Researcher: The target is a DNA-binding Lrp family transcriptional regulator from Actinomycetes.

Target sequence: MVHAYILIQTEVGKAAAVAASIGEIAGVTKAEDVTGPYDVIVRAEANTVDELGRLVVARVQSVDGITRTLTCPVVNL

Starting minibinder: SNVNVSVRLFEEGGKLKILIMVEGKYDDLLFAAVRILRELGRKISFDELFNELKEKRPDYDEDVIREFVSAVISVLRNQ

Predicted structure:
């Protein structure tokens, strides 16, 4: 099991809609609209790194209203 | 090119962990690197990581890959 955090900036006024859309994606364990320099914080997990990467790149990043993302996988060495 | 990559090593629960943070346009490179690091471990050399990433993601410029690898390896070697 591997996981990542994604910090998301949205179009003005879109944070709640983006959080709700991302929260529907399988493998997303948390998606919350927040205050601060980012508008949505996401936690995602998958069984493999390849699955996690596809989830983030193909599904999370495809949600309408996202302007920038910062991806933070946590990796055991 | 100027890849804004942030890398941190830390210990949690007796296990060494690496966090690599990049802007989303570099996510495919990031996840390829994460897989290689999990397979080959913390003692991976600059050349090993660079050559693996260049082979797996030739769509990224070599200068981008080199900058990314430099940041990761610098942190791994300073521990």
């Amino acid at each position: 099991m591997v996981h990542a955090y994604i910090l998301i900036q949205t179009e003005v006024g879109k944070a709640a809609a983006v959080a709700a859309s991302i929260g529907e994606i399988a493998g997303v364990t948390k998606a919350e609209d927040v205050t601060g320099p980012y508008d949505v914080i996401v936690r995602a997990e998958a069984n493999t790194v390849d699955e996690l990467g596809r989830l983030v790149v193909a599904r999370v990043q495809s949600v309408d209203g996202i302007t920038r993302t910062l991806t933070c996988p946590v990796v055991n060495l | 090119s100027n890849v804004n990559v942030s890398v941190r090593l830390f210990e949690e629960g007796g296990k060494l962990k690496i966090l690599i943070m990049v802007e989303g346009k570099y996510d495919d490179l990031l996840f390829a690197a994460v897989r290689i690091l999990r397979e080959l471990g913390r003692k991976i050399s600059f050349d090993e990581l660079f050559n693996e990433l260049k082979e797996k993601r030739p769509d990224y410029d070599e200068d981008v890959i080199r900058e990314f690898v430099s940041a990761v390896i610098s942190v791994l070697r300073n521990q």

Modeller: Every structure and every effect on binding here is a computed prediction, not a measurement.

Researcher: The first design is I20R+M21Q, in the binder's second strand. Ile20 grazes the target's Thr71, Cys72 and Pro73, while Met21 rests against its Leu70 and Cys72. Does the pair reduce binding?

Modeller: Yes, predicted binding falls sharply, and the starting design remains the incumbent. No reliable bound arrangement emerges. Replacing two hydrophobic side chains with charged and polar ones may disturb the fold or the interface, but neither mutation can be blamed alone.

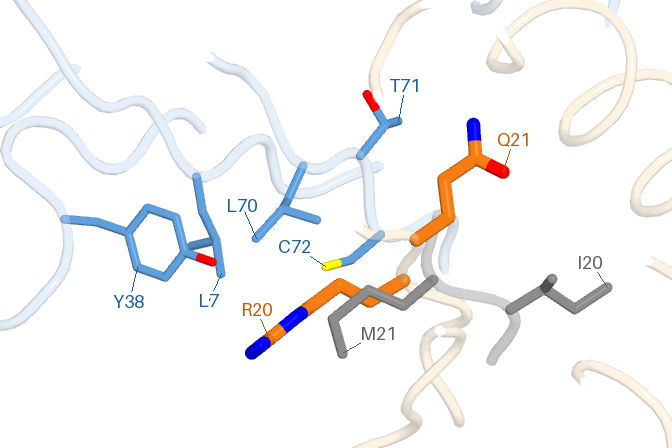
I20R+M21Q near target Leu70, Thr71 and Cys72, with old side chains gray, new ones orange and target residues blue. Throughout, dashed lines are the polar contacts of just the one model drawn; a bond that most other predictions lack is treated as absent in the text.

Researcher: Binder Val22 makes a backbone hydrogen bond with target Thr71. I claim V22K binds better than the incumbent. Agree or disagree?

Modeller: Disagree; it is predicted to bind far worse, and cannot be placed confidently on the target. Lysine could make the same backbone bond, so its charged side chain is the likely problem, perhaps because this position is partly buried.

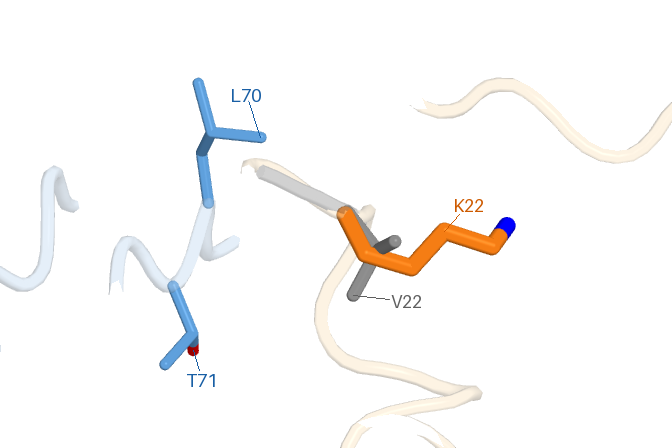
V22K beside target Leu70 and Thr71.

Researcher: Binder Ile20 has only glancing contacts, whereas Phe31, in the first helix, nestles among target Val49, Leu52, Gly53, Val56 and Thr71. Does I20L+F31S leave binding intact?

Modeller: No, it severely impairs predicted binding, leaving no dependable complex. Serine probably leaves the ring's hydrophobic seat empty, although the mutation at position 20 may contribute too.

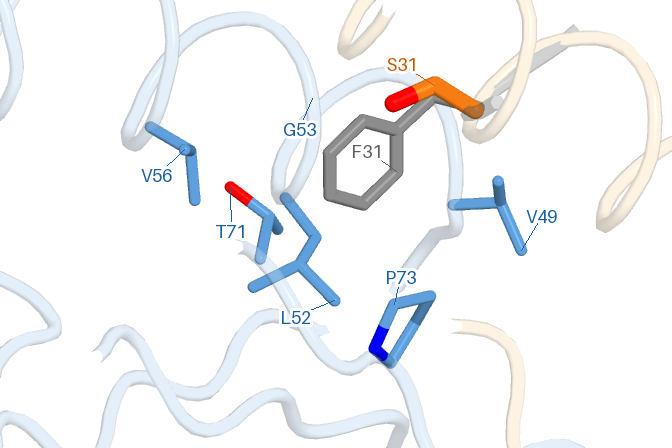
F31S, overlaid on the earlier design's pose, with target Val49, Leu52, Gly53, Val56, Thr71 and Pro73.

Researcher: Binder Glu23 forms a salt bridge with target Arg68, and the backbone of Gly24, in the following loop, bonds to target Gln61 and Thr69. What is expected of E23Q+G24S?

Modeller: Binding is likely impaired relative to the incumbent in the prediction. Gln23 has no lasting partner, and Ser24 simply leans on target Thr69. Target Thr71 also loses its backbone bond to binder Val22 and its packing with binder Asp27. Either the lost charge or the loss of glycine's flexibility could be responsible.

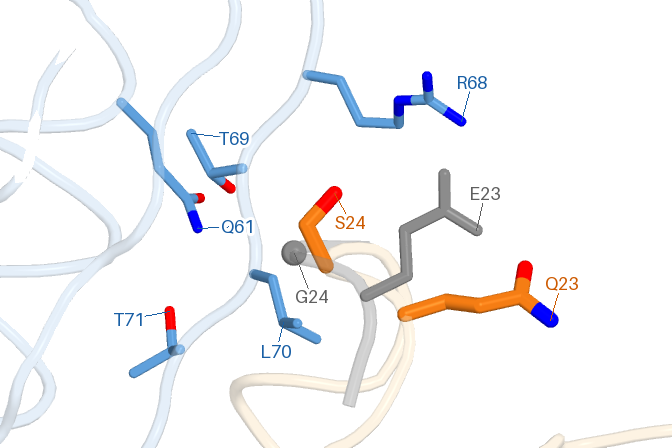
E23Q+G24S with target Gln61, Arg68, Thr69 and Thr71.

Researcher: E23D+R35K changes that same glutamate and the binder's helical Arg35, which lies against target Val49 and forms a salt bridge with Asp50. Would you agree that it beats the incumbent?

Modeller: Agreed, it is predicted to bind better and becomes the incumbent. Asp23 still pairs with target Arg68, and Lys35 keeps the arginine's contacts. Shorter side chains may hold these salt bridges with less loss of freedom, but the contacts don't explain the gain or separate the mutations.

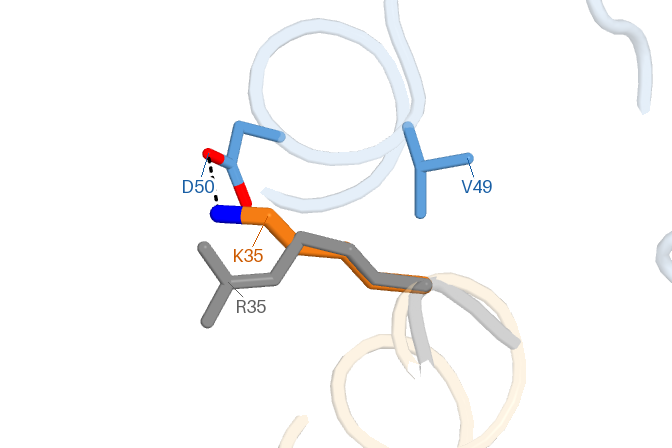
R35K beside target Val49 and Asp50.

Researcher: In the binder's strand, Ile18 bonds to the backbone of target Val75 and touches both Val75 and Leu77. Does I18L leave binding intact?

Modeller: Yes, and predicted binding improves, so I18L is carried forward. Leu18 retains the backbone bond and the contact with target Leu77 but stops packing against Val75. Its different branching may fit more comfortably, though no added contact accounts for the gain.

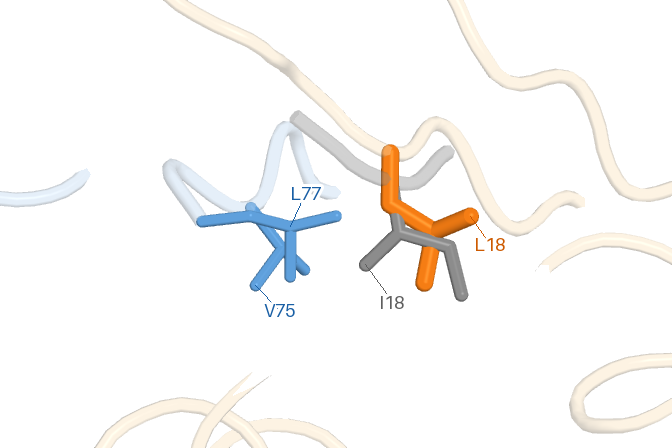
I18L beside target Val75 and Leu77.

Researcher: Arg38, on the binder's first helix, rests against target Val2. Give me the expected outcome of R38K.

Modeller: Predicted binding is comparable to the incumbent's, so Arg38 stays. Lys38 touches target Val2 and also reaches Val49. Either long, positive side chain seems to serve, and an extra contact need not bring a benefit.

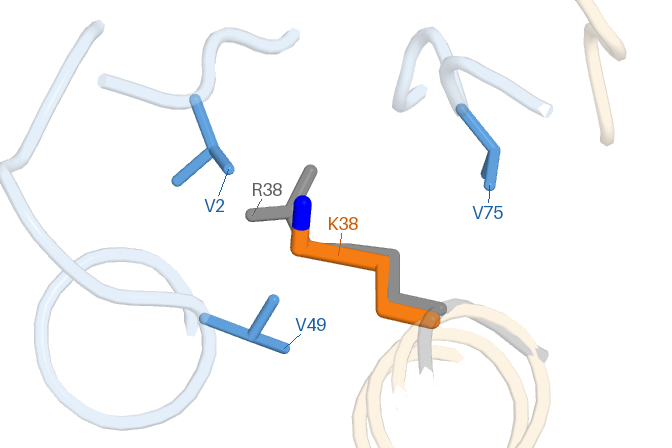
R38K with target Val2, Val49 and Val75.

Researcher: I20S+V22Y replaces binder Ile20, which brushes target Thr71 through Pro73, and Val22, with its backbone bond to target Thr71. Does it reduce binding?

Modeller: Yes, modelled binding drops greatly. Both new residues only skim the target strand, and that backbone bond disappears. Binder Leu18 lets go of target Val75 and Leu77, and binder Met21 leaves target Leu70. New contacts elsewhere don't compensate. A small polar residue and a bulky ring on the same strand face probably upset the pairing, though their shares are unknown.

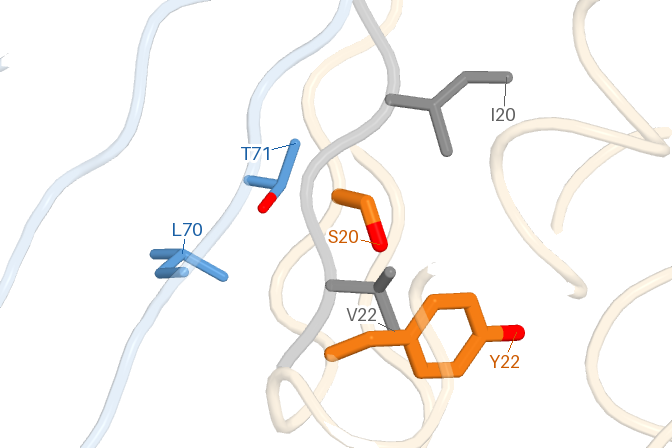
I20S+V22Y beside target Leu70 and Thr71.

Researcher: The binder's helical Asp27 hydrogen bonds to target Gln61 and Thr71 and sits against the latter. Suppose I claim D27Y is a better binder than the incumbent.

Modeller: I disagree; it is computed to bind far worse. Tyr27 bonds to the backbone of target Thr69 and Thr71 and lies against Leu70 and Thr71, but binder Val22 and Gly24 lose their hydrogen bonds to the target. The ring appears to displace the binder's own strand from its partners.

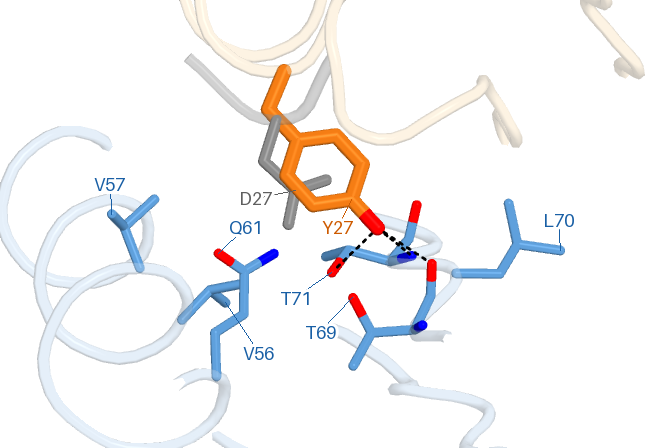
D27Y with target Gln61, Thr69, Leu70 and Thr71.

Researcher: On the binder's strand, Lys15 has no stable target contact, while Met21 touches target Leu70 and Cys72. Does K15R+M21A leave binding intact?

Modeller: Yes, and it improves in the prediction, making this the incumbent. Arg15 reaches target Asn76, Ala21 keeps both of methionine's contacts, and binder Ile20 gains a backbone bond with target Pro73. The smaller alanine may let the strands settle closer, but the arginine could matter as much.

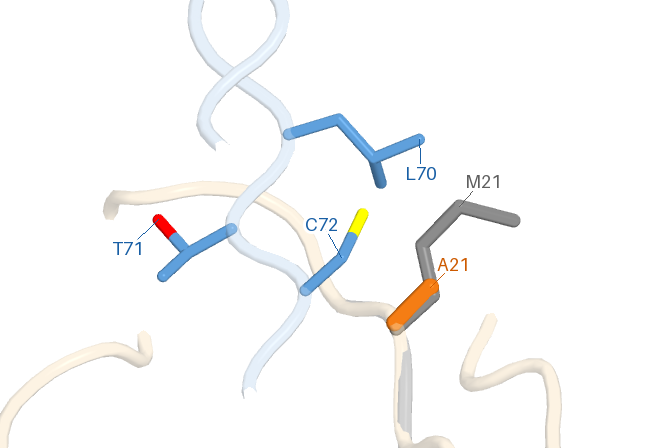
M21A beside target Leu70, Thr71 and Cys72.

Researcher: Leu30, in the binder's helix, presses against target Thr71 and Pro73. What outcome do you expect for L30S?

Modeller: Binding is expected to be weaker than the incumbent's. Ser30 hardly reaches target Pro73. Contacts appear elsewhere, including binder Phe10 with target Val74, but apparently cannot replace leucine's nonpolar bulk over the target strand.

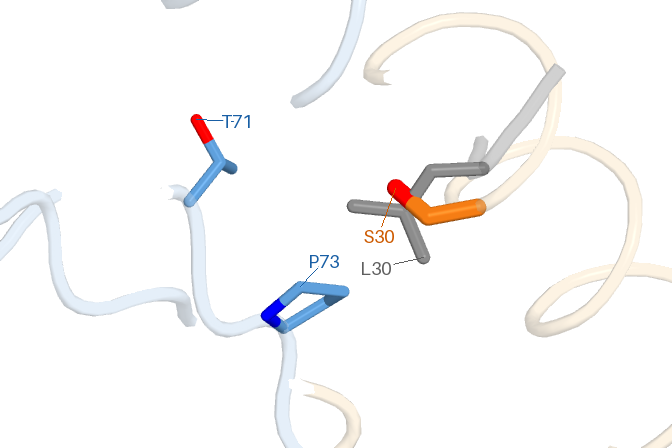
L30S beside target Thr71 and Pro73.

Researcher: Binder Leu18 pairs with the backbone of target Val75 and contacts Leu77. Does L18P reduce binding?

Modeller: Yes, the predicted loss is large. Pro18 makes no sustained contact, binder Leu16 loses its bond and packing with target Leu77, and binder Lys17 leaves target Val74. Proline lacks an amide hydrogen and restricts the backbone, which probably unzips this end of the pairing.

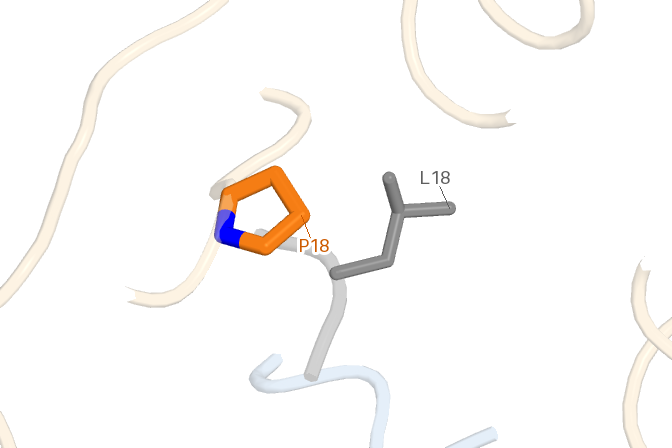
L18P, with the old binder overlaid on the new pose and no target residue near enough to draw.

Researcher: Binder Leu19 lightly brushes target Cys72, Pro73 and Val74. My claim is that L19V binds better than the incumbent. Agree or disagree?

Modeller: Disagree; predicted binding is about equal, and Leu19 stays. Val19 settles against target Val74. Valine generally suits strands, but this position seems to accept either aliphatic side chain.

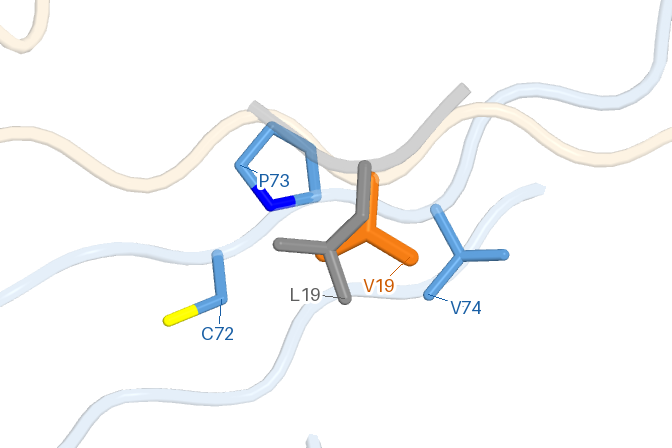
L19V with target Cys72, Pro73 and Val74.

Researcher: Binder Val22 still shares its backbone bond with target Thr71. Does V22L leave binding intact?

Modeller: Yes, and modelled binding improves, so V22L joins the incumbent. The bond persists, binder Leu19 now rests on target Cys72, and binder Phe31 loses contact with target Val49. Leucine may adjust local packing without lysine's charge or tyrosine's bulk, though the contacts give no clear cause.

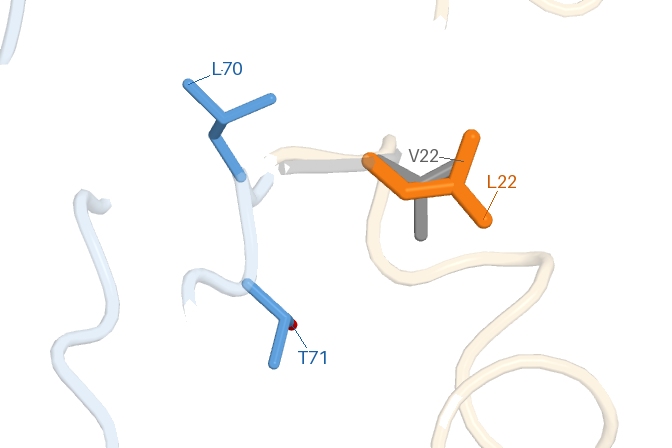
V22L beside target Leu70 and Thr71.

Researcher: V3I+R42P alters two binder loop residues. Val3 has no regular target partner, and Arg42 lies against target Leu77. What is the expected outcome?

Modeller: Binding is expected to be comparable, so the incumbent stands. Ile3 still has no partner, Pro42 keeps the contact with target Leu77, and binder Lys17 picks up target Asn76. The contact at position 42 apparently needs no positive charge.

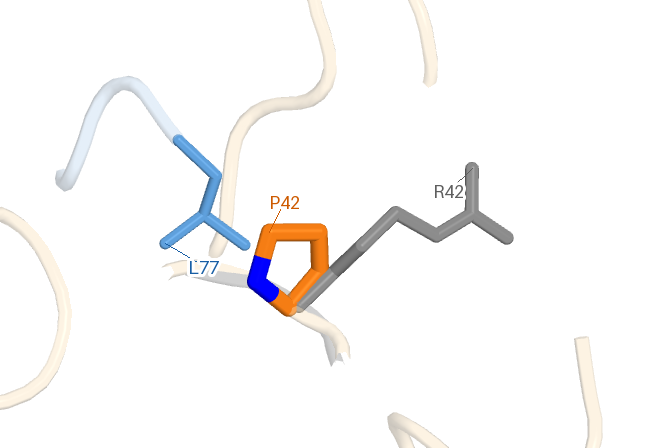
R42P beside target Leu77.

Researcher: Binder Ile20 now has a backbone bond with target Pro73. Does I20W reduce binding?

Modeller: Yes, predicted binding is much weaker, with no trustworthy placement on the target. Tryptophan is probably too large for this site, whether it crowds the target or the binder's own core.

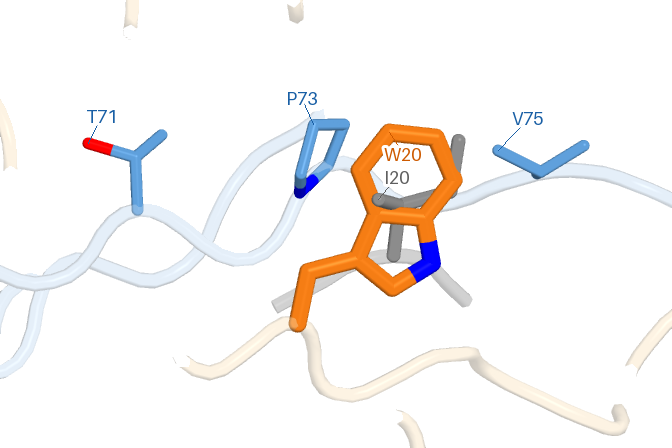
I20W with target Thr71, Pro73 and Val75.

Researcher: Which design is best overall?

Modeller: The one carrying K15R+I18L+M21A+V22L+E23D+R35K. It is predicted to bind far better than the start, with a confidently modelled interface.

Final sequence: SNVNVSVRLFEEGGRLKLLIALDGKYDDLLFAAVKILRELGRKISFDELFNELKEKRPDYDEDVIREFVSAVISVLRNQ

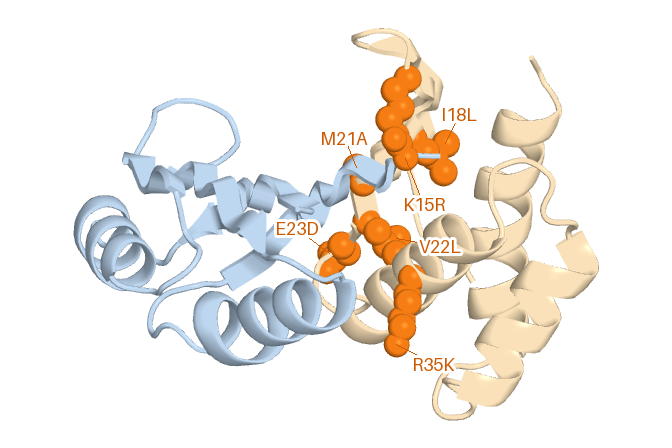
The whole final complex, with the target pale blue, the binder pale orange and side chains that differ from the start as orange spheres.

Researcher: What does this target want from a binder?

Modeller: The predictions favor a strand paired along the target's own, with binder positions 16, 18, 20, 22 and 24 bonding to the backbone of target Leu77, Val75, Pro73, Thr71 and Thr69. They favor leucine at 18 and 22 and keeping isoleucine at 20, although only tryptophan is tried alone there. Position 19 takes leucine or valine, and alanine at 21 does well alongside arginine at 15.

On the binder's helix, they favor hydrophobic Leu30 and Phe31 over the patch formed by target Leu52, Val56, Thr71 and Pro73, with binder Val34 alongside, and a compact Asp27 bonding to target Gln61 and Thr71. Binder Asp23 and Lys35 supply opposite charges for target Arg68 and Asp50.

They disfavor proline at binder position 18, tryptophan at 20, lysine at 22, tyrosine at 27 and serine at 30. Paired mutations also warn against serine at 31 and against losing the acid at 23 together with Gly24. The predicted gains come from mostly conservative mutations that preserve the strand pairing.